# Reading a nanobody interface with PrtN, mutation by mutation

The starting design is a nanobody (VHH) modelled against the pyocin activator protein PrtN from Pseudoalteromonas.

Target: MTANSDGSKDMYMLAEDFETQLLRLYGSPVLSGENLSTALGYSSLDAFRQAIHRKTVPVPLYTMENRRGRYAYVKDVADFLATMSHKQP

Starting nanobody: QVQLQESGGGLVQAGGSLRLSCAASGTVSNIAIMGWYRQAPGKEREFVAAITAIGLTLYADSVKGRFTISRDNAKNTVYLQMNSLKPEDTAVYYCAVVVILGTGPPYEPYWGQGTQVTVSS

Predicted complex (target, then binder):
Amino acid sequence: MTANSDGSKDMYMLAEDFETQLLRLYGSPVLSGENLSTALGYSSLDAFRQAIHRKTVPVPLYTMENRRGRYAYVKDVADFLATMSHKQP
Amino acid sequence: QVQLQESGGGLVQAGGSLRLSCAASGTVSNIAIMGWYRQAPGKEREFVAAITAIGLTLYADSVKGRFTISRDNAKNTVYLQMNSLKPEDTAVYYCAVVVILGTGPPYEPYWGQGTQVTVSS
Repeated sequence: MTANSDGSKDMYMLAEDFETQLLRLYGSPVLSGENLSTALGYSSLDAFRQAIHRKTVPVPLYTMENRRGRYAYVKDVADFLATMSHKQP
Repeated sequence: QVQLQESGGGLVQAGGSLRLSCAASGTVSNIAIMGWYRQAPGKEREFVAAITAIGLTLYADSVKGRFTISRDNAKNTVYLQMNSLKPEDTAVYYCAVVVILGTGPPYEPYWGQGTQVTVSS
């Protein structure tokens, strides 16, 4: 099963680099709130909150017991950012 | 829905510089990442550089130290400053963006039509 090897290699290299940079920048394996909103590219926190309500945020979101808000893993954010051009016409 | 307009390509002597620009217009709201790819004749399209909304960058090894990517979020525009150009940099350069959508699929990639860069020896 090697049909996707060329594209898969490029995606792994991009995602790993982004994950490393995000970990260095935020110092945490999870993002939430404004940090998550801006890392994904939302123009405002309100736009991000609307996307949460409409379930259109492009990464998995989690809640934690006894804590408010939504969290995403840095790895998932990095994987999303790395998908920018993996499919072409 | 989204249109990308590249500019700044052309003919330059080896060792020279060019600055590419790409502006996104249309139904543009939230651009997660912008970047550049290139394709030389008879070769596959290859990654050049990318920049996220918060300014994180990634470069292909072949251009590190010579090319610099930047973006202006207010203008939805990405730039590629290309210095110390070599004949092997000759290619069509394509702008690419990933937009986060509010309806339908969660995100969508868009590509420009490309701009020719030719580096003569």

Numbering runs sequentially along each chain, without an antibody scheme. All structures and outcomes here are computational predictions, and none comes from an assay.

The nanobody's CDR1 reaches target Tyr42 and Ser43. CDR2 lies against a largely hydrophobic helical surface that includes target Phe18, Leu22 and Ala39, while CDR3 covers target Leu40, Pro58 and Phe80. The framework also touches the target's C-terminal stretch.

Each design adds mutations, always in the nanobody, to the reference, meaning the best design so far.

## Design 1: I33V and G102L

With I33V in CDR1 and G102L in CDR3, the design outperforms the start in silico. Val33 keeps target Leu81 but gives up Phe18 and Met84. Where glycine only grazed the target, Leu102 rests on Ala51 and hydrogen-bonds to Thr56 through its backbone, and binder Thr103 now meets target Arg54. Better CDR3 anchoring is a plausible cause, though neither mutation is tested alone. Both enter the reference.

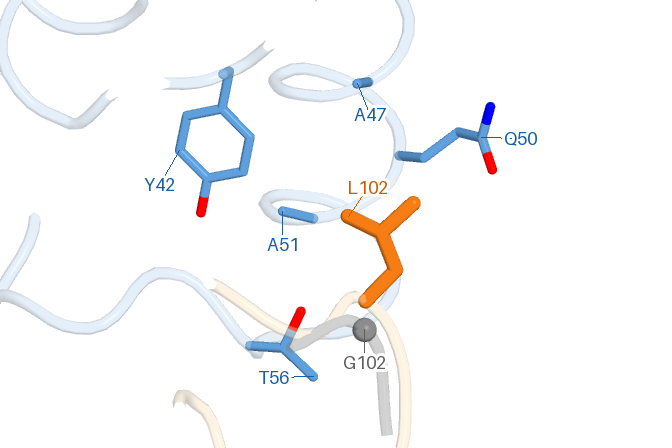
G102L near target Ala47, Gln50, Ala51 and Thr56, with the old side chain gray, the new one orange and target residues blue. Throughout, dashed lines are the polar contacts of just the one model drawn; some don't hold up in repeat predictions, and the text doesn't count them.

## Design 2: I54V

I54V in CDR2 performs on a par with the reference in silico. The shorter side chain stays on target Thr38 and Ala39 and trades Tyr26 for Leu25, so this patch seems to accept either branched hydrophobe. The reference keeps Ile54.

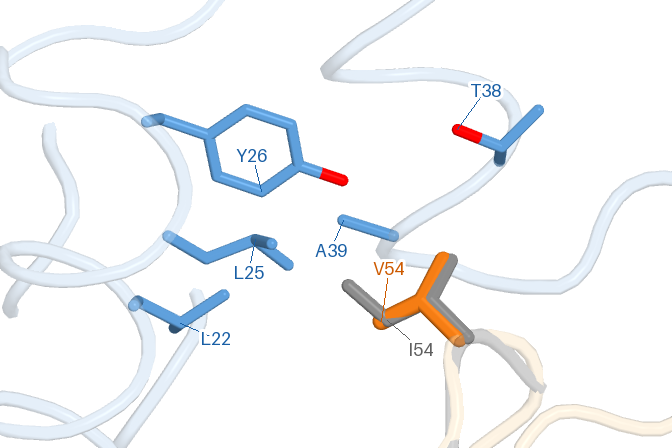
I54V among target Leu22, Leu25, Tyr26, Thr38 and Ala39.

## Design 3: I54K and G104H

Combining I54K in CDR2 with G104H in CDR3 underperforms by a wide margin in silico. Lys54 retains target Thr38 but loses Tyr26 and Ala39. His104 gains a hydrogen bond to the backbone of target Lys55, while binder Thr103 leaves target Arg54. A charge on a hydrophobic patch is a likely liability, although histidine could also disturb its loop. Neither is kept.

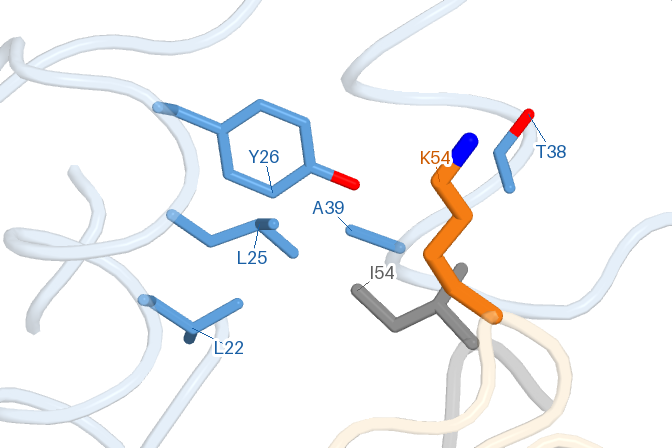
I54K beside target Leu25, Tyr26, Thr38 and Ala39.

## Design 4: N30Y, L101Y and L102F

N30Y in CDR1, with L101Y and L102F in CDR3, underperforms in silico. Tyr30 lies against target Tyr42, Ser43 and Ala47 but lacks the asparagine's hydrogen bonds to Ser43. Tyr101 adds a backbone hydrogen bond to target Thr56, while Phe102 loses target Ala51. The rings may be poor compensation for the lost polar fit and packing, and the reference stands.

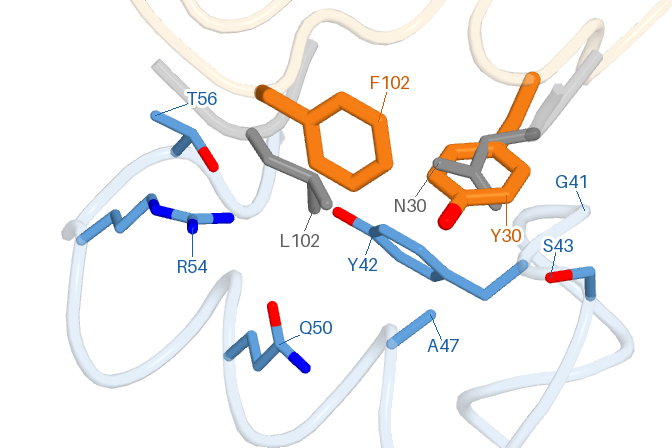
N30Y and L102F with target Tyr42, Ser43, Ala47, Gln50 and Thr56.

## Design 5: L56N and I100L

The design carrying L56N in CDR2 and I100L in CDR3 heavily underperforms in silico. It has no reliable predicted placement, so only the old contacts can be read. Binder Leu56 covered target Phe18, Gln21 and Leu22, and Ile100 sat among target Leu40, Tyr42, Pro58 and Phe80. Putting a polar amide on a greasy surface is the more drastic change and the likelier culprit. The pair is dropped.

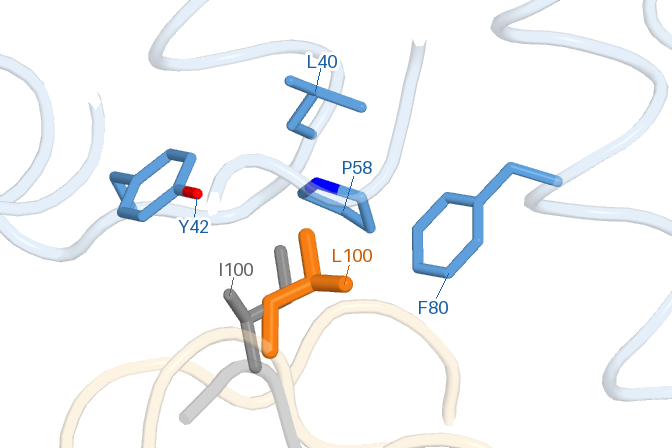
I100L laid onto the reference pose, with target Leu40, Tyr42, Pro58 and Phe80.

## Design 6: L101I

On its own, L101I in CDR3 underperforms in silico. Both side chains only brush target Thr56. Farther away, binder Val33 loses target Leu81 and binder Arg45 loses target Pro89. Branching next to the backbone might alter the loop, but the local contacts offer no explanation. Leu101 stays.

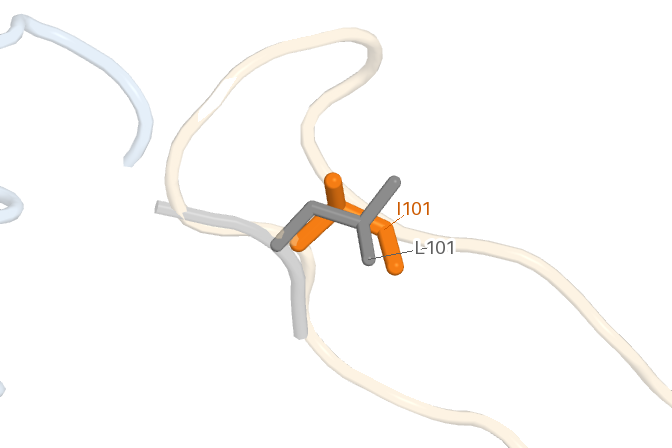
L101I, with no target residue close enough to draw.

## Design 7: A32D and I100Y

A32D in CDR1 plus I100Y in CDR3 underperforms severely in silico. The prediction settles on no convincing arrangement. Ala32 and Ile100 both lay against target Phe80, so the mutations would bring a charge and a bulky ring to the same hydrophobic area. Either could be disruptive, and neither is carried forward.

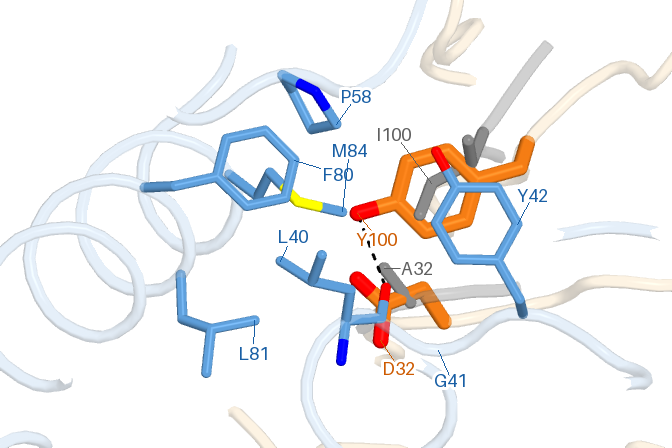
I100Y and A32D near target Leu40, Tyr42, Pro58, Phe80 and Met84.

## Design 8: A50F and T57D

The CDR2 mutations A50F and T57D together underperform in silico. Phe50 reaches target Met84 and Ser85, where alanine scarcely touched Ser85, and Asp57 preserves the backbone hydrogen bond to target Gln21. The added contacts do not explain the decline, though crowding or the new charge might. The reference is unchanged.

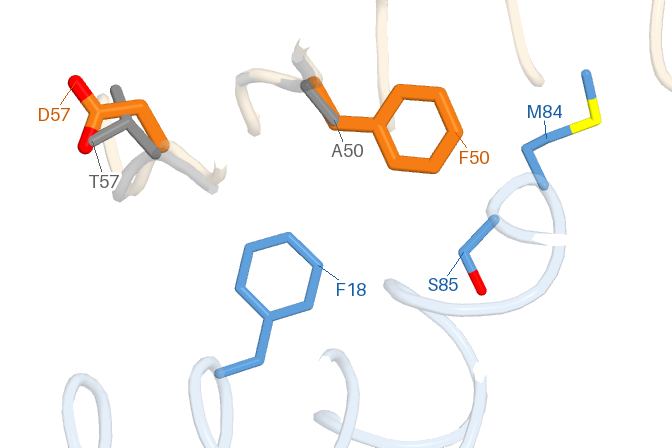
T57D and A50F with target Phe18, Met84 and Ser85.

## Design 9: S29D and T52Q

In silico, S29D in CDR1 with T52Q in CDR2 greatly underperforms the reference. No dependable complex emerges. Ser29 was only at the fringe of target Ser43, whereas Thr52 nestled against target Phe18 and Leu81. A long polar glutamine may fit badly there, though the aspartate cannot be cleared. Both are discarded.

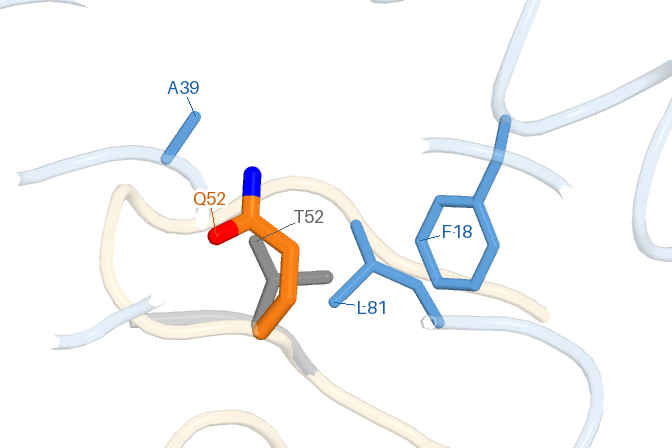
T52Q beside target Phe18, Ala39 and Leu81.

## Design 10: L102I

The single CDR3 mutation L102I outperforms the reference in silico. The backbone hydrogen bond to target Thr56 survives, and the side chain moves from target Ala51 to Ala47 and Gln50. Since leucine and isoleucine are isomers, shape probably makes the difference, with isoleucine sitting better along this helix. Ile102 joins the reference.

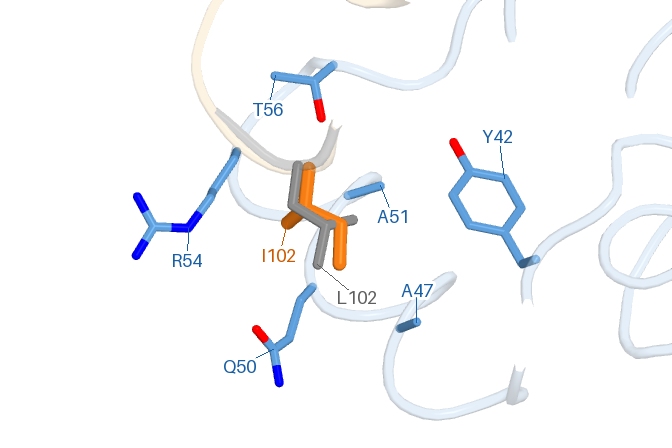
L102I near target Ala47, Gln50, Ala51 and Thr56.

## Design 11: I54A and L101F

Pairing I54A in CDR2 with L101F in CDR3 underperforms in silico. Ala54 holds only target Thr38, losing Tyr26 and Ala39. Phe101 simply keeps the backbone hydrogen bond to target Thr56 that Leu101 makes in this reference, while binder Ile100 loses target Leu40 and Pro58. Thinner hydrophobic packing in both loops may be responsible. The pair is not adopted.

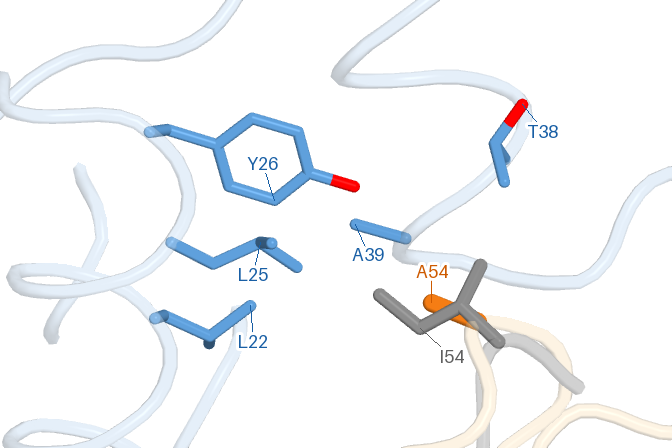
I54A with target Leu25, Tyr26, Thr38 and Ala39.

## Design 12: L101Q

L101Q in CDR3 draws level with the reference in silico. The hydrogen bond to target Thr56 persists, as it needs only the backbone. This position evidently tolerates a polar side chain, although design 6 shows that not every substitution is harmless. Leu101 remains.

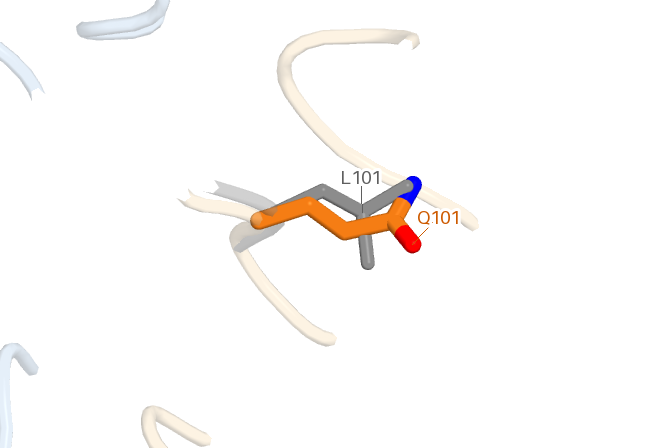
L101Q, with no target residue within drawing range.

## Design 13: T57Y and I100W

With T57Y in CDR2 and I100W in CDR3, the design underperforms drastically in silico. Its placement is too uncertain to read. Thr57 bonded to target Gln21 through its backbone, while Ile100 filled the pocket by target Tyr42 and Phe80. Together with design 7, this suggests that large rings overfill that pocket, though each came with another mutation. Neither change is retained.

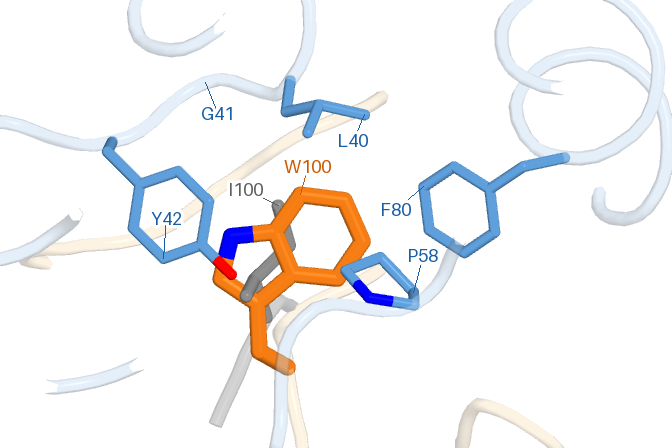
I100W among target Leu40, Gly41, Tyr42, Pro58 and Phe80.

## Design 14: L58G and I100V

L58G in CDR2 and I100V in CDR3 together outperform the reference in silico. Gly58 all but abandons target Leu14, Asp17 and Phe18, and Val100 releases target Leu40 while keeping Tyr42, Pro58 and Phe80. Elsewhere, binder Arg45, Phe47 and Pro106 pick up target Gln88, Asp10 and Thr56, respectively. Smaller side chains may let the nanobody settle differently, but the contacts give no clear cause. Both are carried forward.

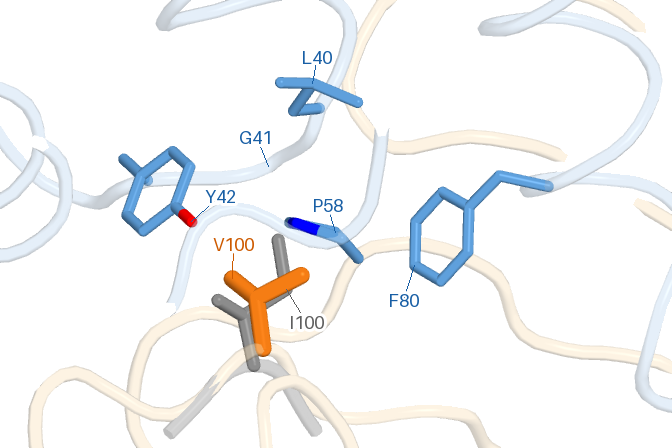
I100V with target Leu40, Tyr42, Pro58 and Phe80.

## Design 15: I54V, V100L and P109R

Adding I54V in CDR2 and both V100L and P109R in CDR3 gives a design that outperforms the reference in silico. Val54 again swaps target Tyr26 for Leu25. Leu100 gains target Leu40 and Gly41, keeps Tyr42 and Phe80, and leaves Pro58. Where proline made no lasting contact, Arg109 hydrogen-bonds to the backbone of target Met84 and lies along Lys87, despite their shared positive charge. CDR1 also gains backbone hydrogen bonds to target Gly41 and Ser43.

I54V was neutral earlier, so the CDR3 mutations are the likelier contributors, though neither is isolated. Leucine's fit at position 100 also casts more suspicion on L56N in design 5. All three enter the reference.

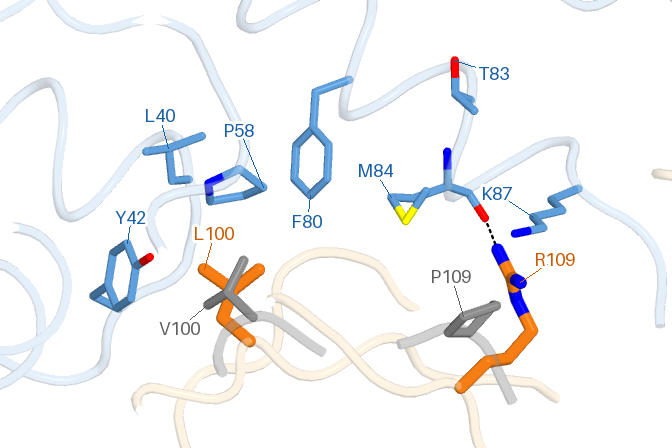
V100L and P109R with target Leu40, Tyr42, Phe80, Met84 and Lys87.

## Design 16: V54T, T57A and P106G

V54T and T57A in CDR2, joined by P106G in CDR3, underperform in silico. Thr54 is about valine's size but more polar, and it loses target Leu25 and Ala39. Ala57 no longer makes the backbone hydrogen bond to target Gln21, and Gly106 loses proline's packing against target Pro58. Any of these losses could matter, and the reference holds.

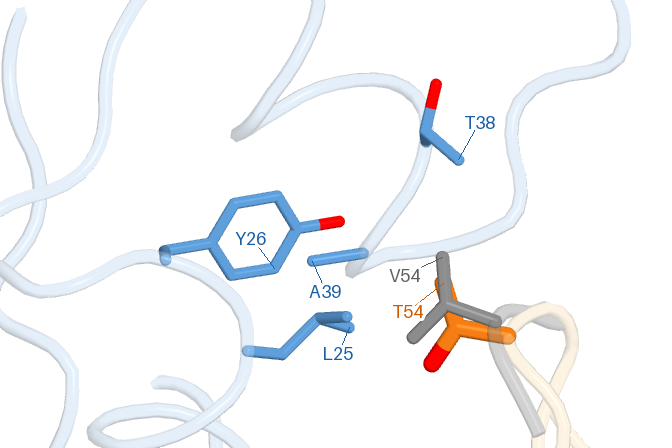
V54T beside target Leu25, Tyr26, Thr38 and Ala39.

## Design 17: T52D and G104E

The design with T52D in CDR2 and G104E in CDR3 underperforms sharply in silico. Asp52 still lies against target Phe18 and Leu81, where shielding a carboxylate from water should be costly. Glu104 finds no stable partner, whereas glycine skimmed target Thr56. CDR1 also loses its recently gained backbone bonds to target Gly41 and Ser43. The blame cannot be divided, and both mutations are dropped.

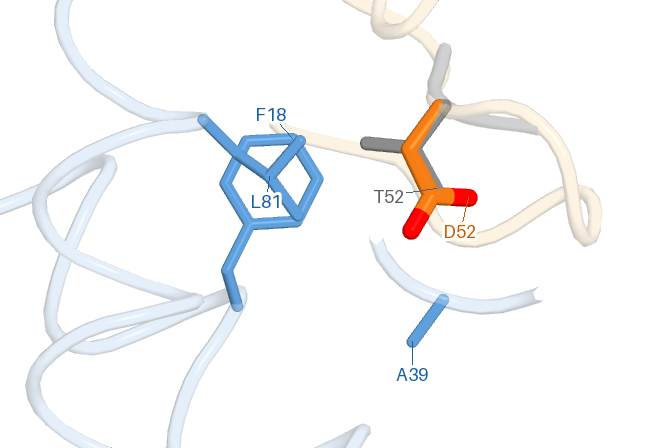
T52D near target Phe18, Ala39 and Leu81.

## Design 18: A53H and R109H

A53H in CDR2 with R109H in CDR3 roughly matches the reference in silico. His53 settles on target Thr38 and Gly41, which alanine hardly reached. His109 keeps the hydrogen bond to the backbone of target Met84 and sheds both the packing and the charge repulsion with Lys87. The effects may be small or may cancel. The reference stays as it is.

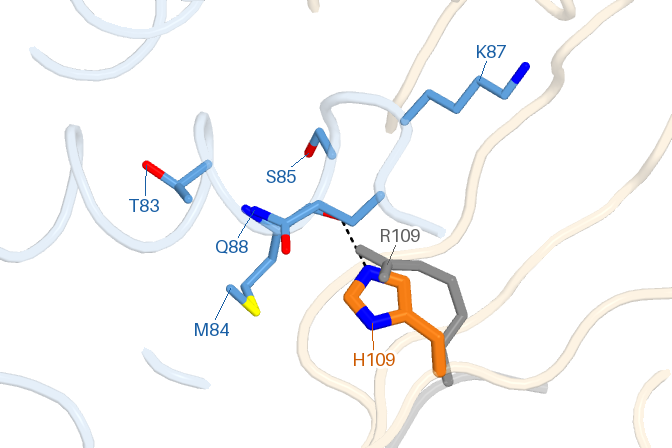
R109H with target Thr83, Met84, Ser85 and Lys87.

## Design 19: L56P and L100I

L56P in CDR2 alongside L100I in CDR3 underperforms in silico. Pro56 touches target Phe18, Gln21 and Leu22 as leucine did, and Ile100 exchanges target Gly41 for Pro58. However, binder Asn30 and Leu101 lose their backbone hydrogen bonds to target Ser43 and Thr56, respectively. Either proline's rigidity or the altered pocket fit could shift the loops. Neither mutation is kept.

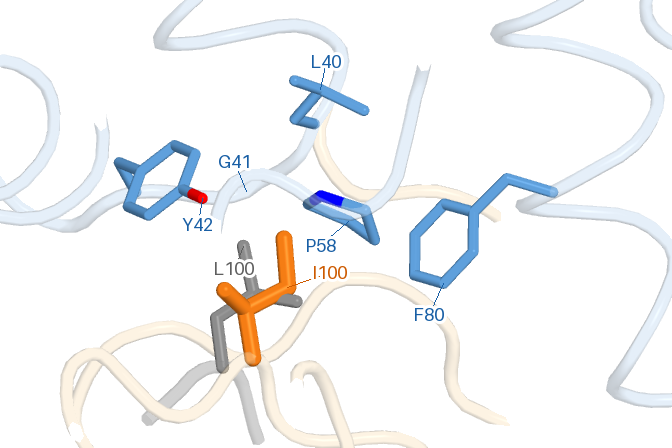
L100I among target Leu40, Gly41, Tyr42, Pro58 and Phe80.

## The resulting nanobody

Design 15 is the best overall, carrying I33V, I54V, L58G, I100L, G102I and P109R relative to the start. It far outperforms the starting design in silico, and its interface is predicted with confidence.

Final nanobody: QVQLQESGGGLVQAGGSLRLSCAASGTVSNIAVMGWYRQAPGKEREFVAAITAVGLTGYADSVKGRFTISRDNAKNTVYLQMNSLKPEDTAVYYCAVVVLLITGPPYERYWGQGTQVTVSS

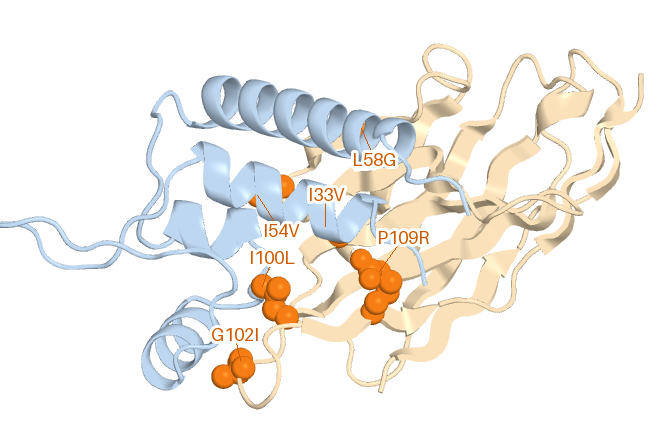
The whole final complex, with the target pale blue, the binder pale orange and side chains that differ from the start as orange spheres.

## What this target wants from a binder

The predictions favor moderately sized aliphatic side chains on the target's hydrophobic patches. Binder position 100 suits leucine, valine or isoleucine, depending on context, against target Tyr42 and Phe80. Position 54 suits valine or isoleucine against target Thr38 and Ala39, and Leu56 covers target Phe18 and Leu22. The clearest single gain is isoleucine over leucine at 102, along target Ala47 and Gln50.

Around that packing, the favored designs keep a compact Thr52 and hydrogen bonds from binder Asn30 to target Ser43, from the binder backbone at 57 to target Gln21, and from the backbone at 101 and 102 to target Thr56. Arginine or histidine at 109 can reach the backbone of target Met84, while position 58 can do without a side chain.

The predictions argue against charged or more polar residues at 32, 52, 54 and 56, large aromatics at 100, and isoleucine at 101. Only the last of these is tested alone, so the others remain inferences from combined mutations.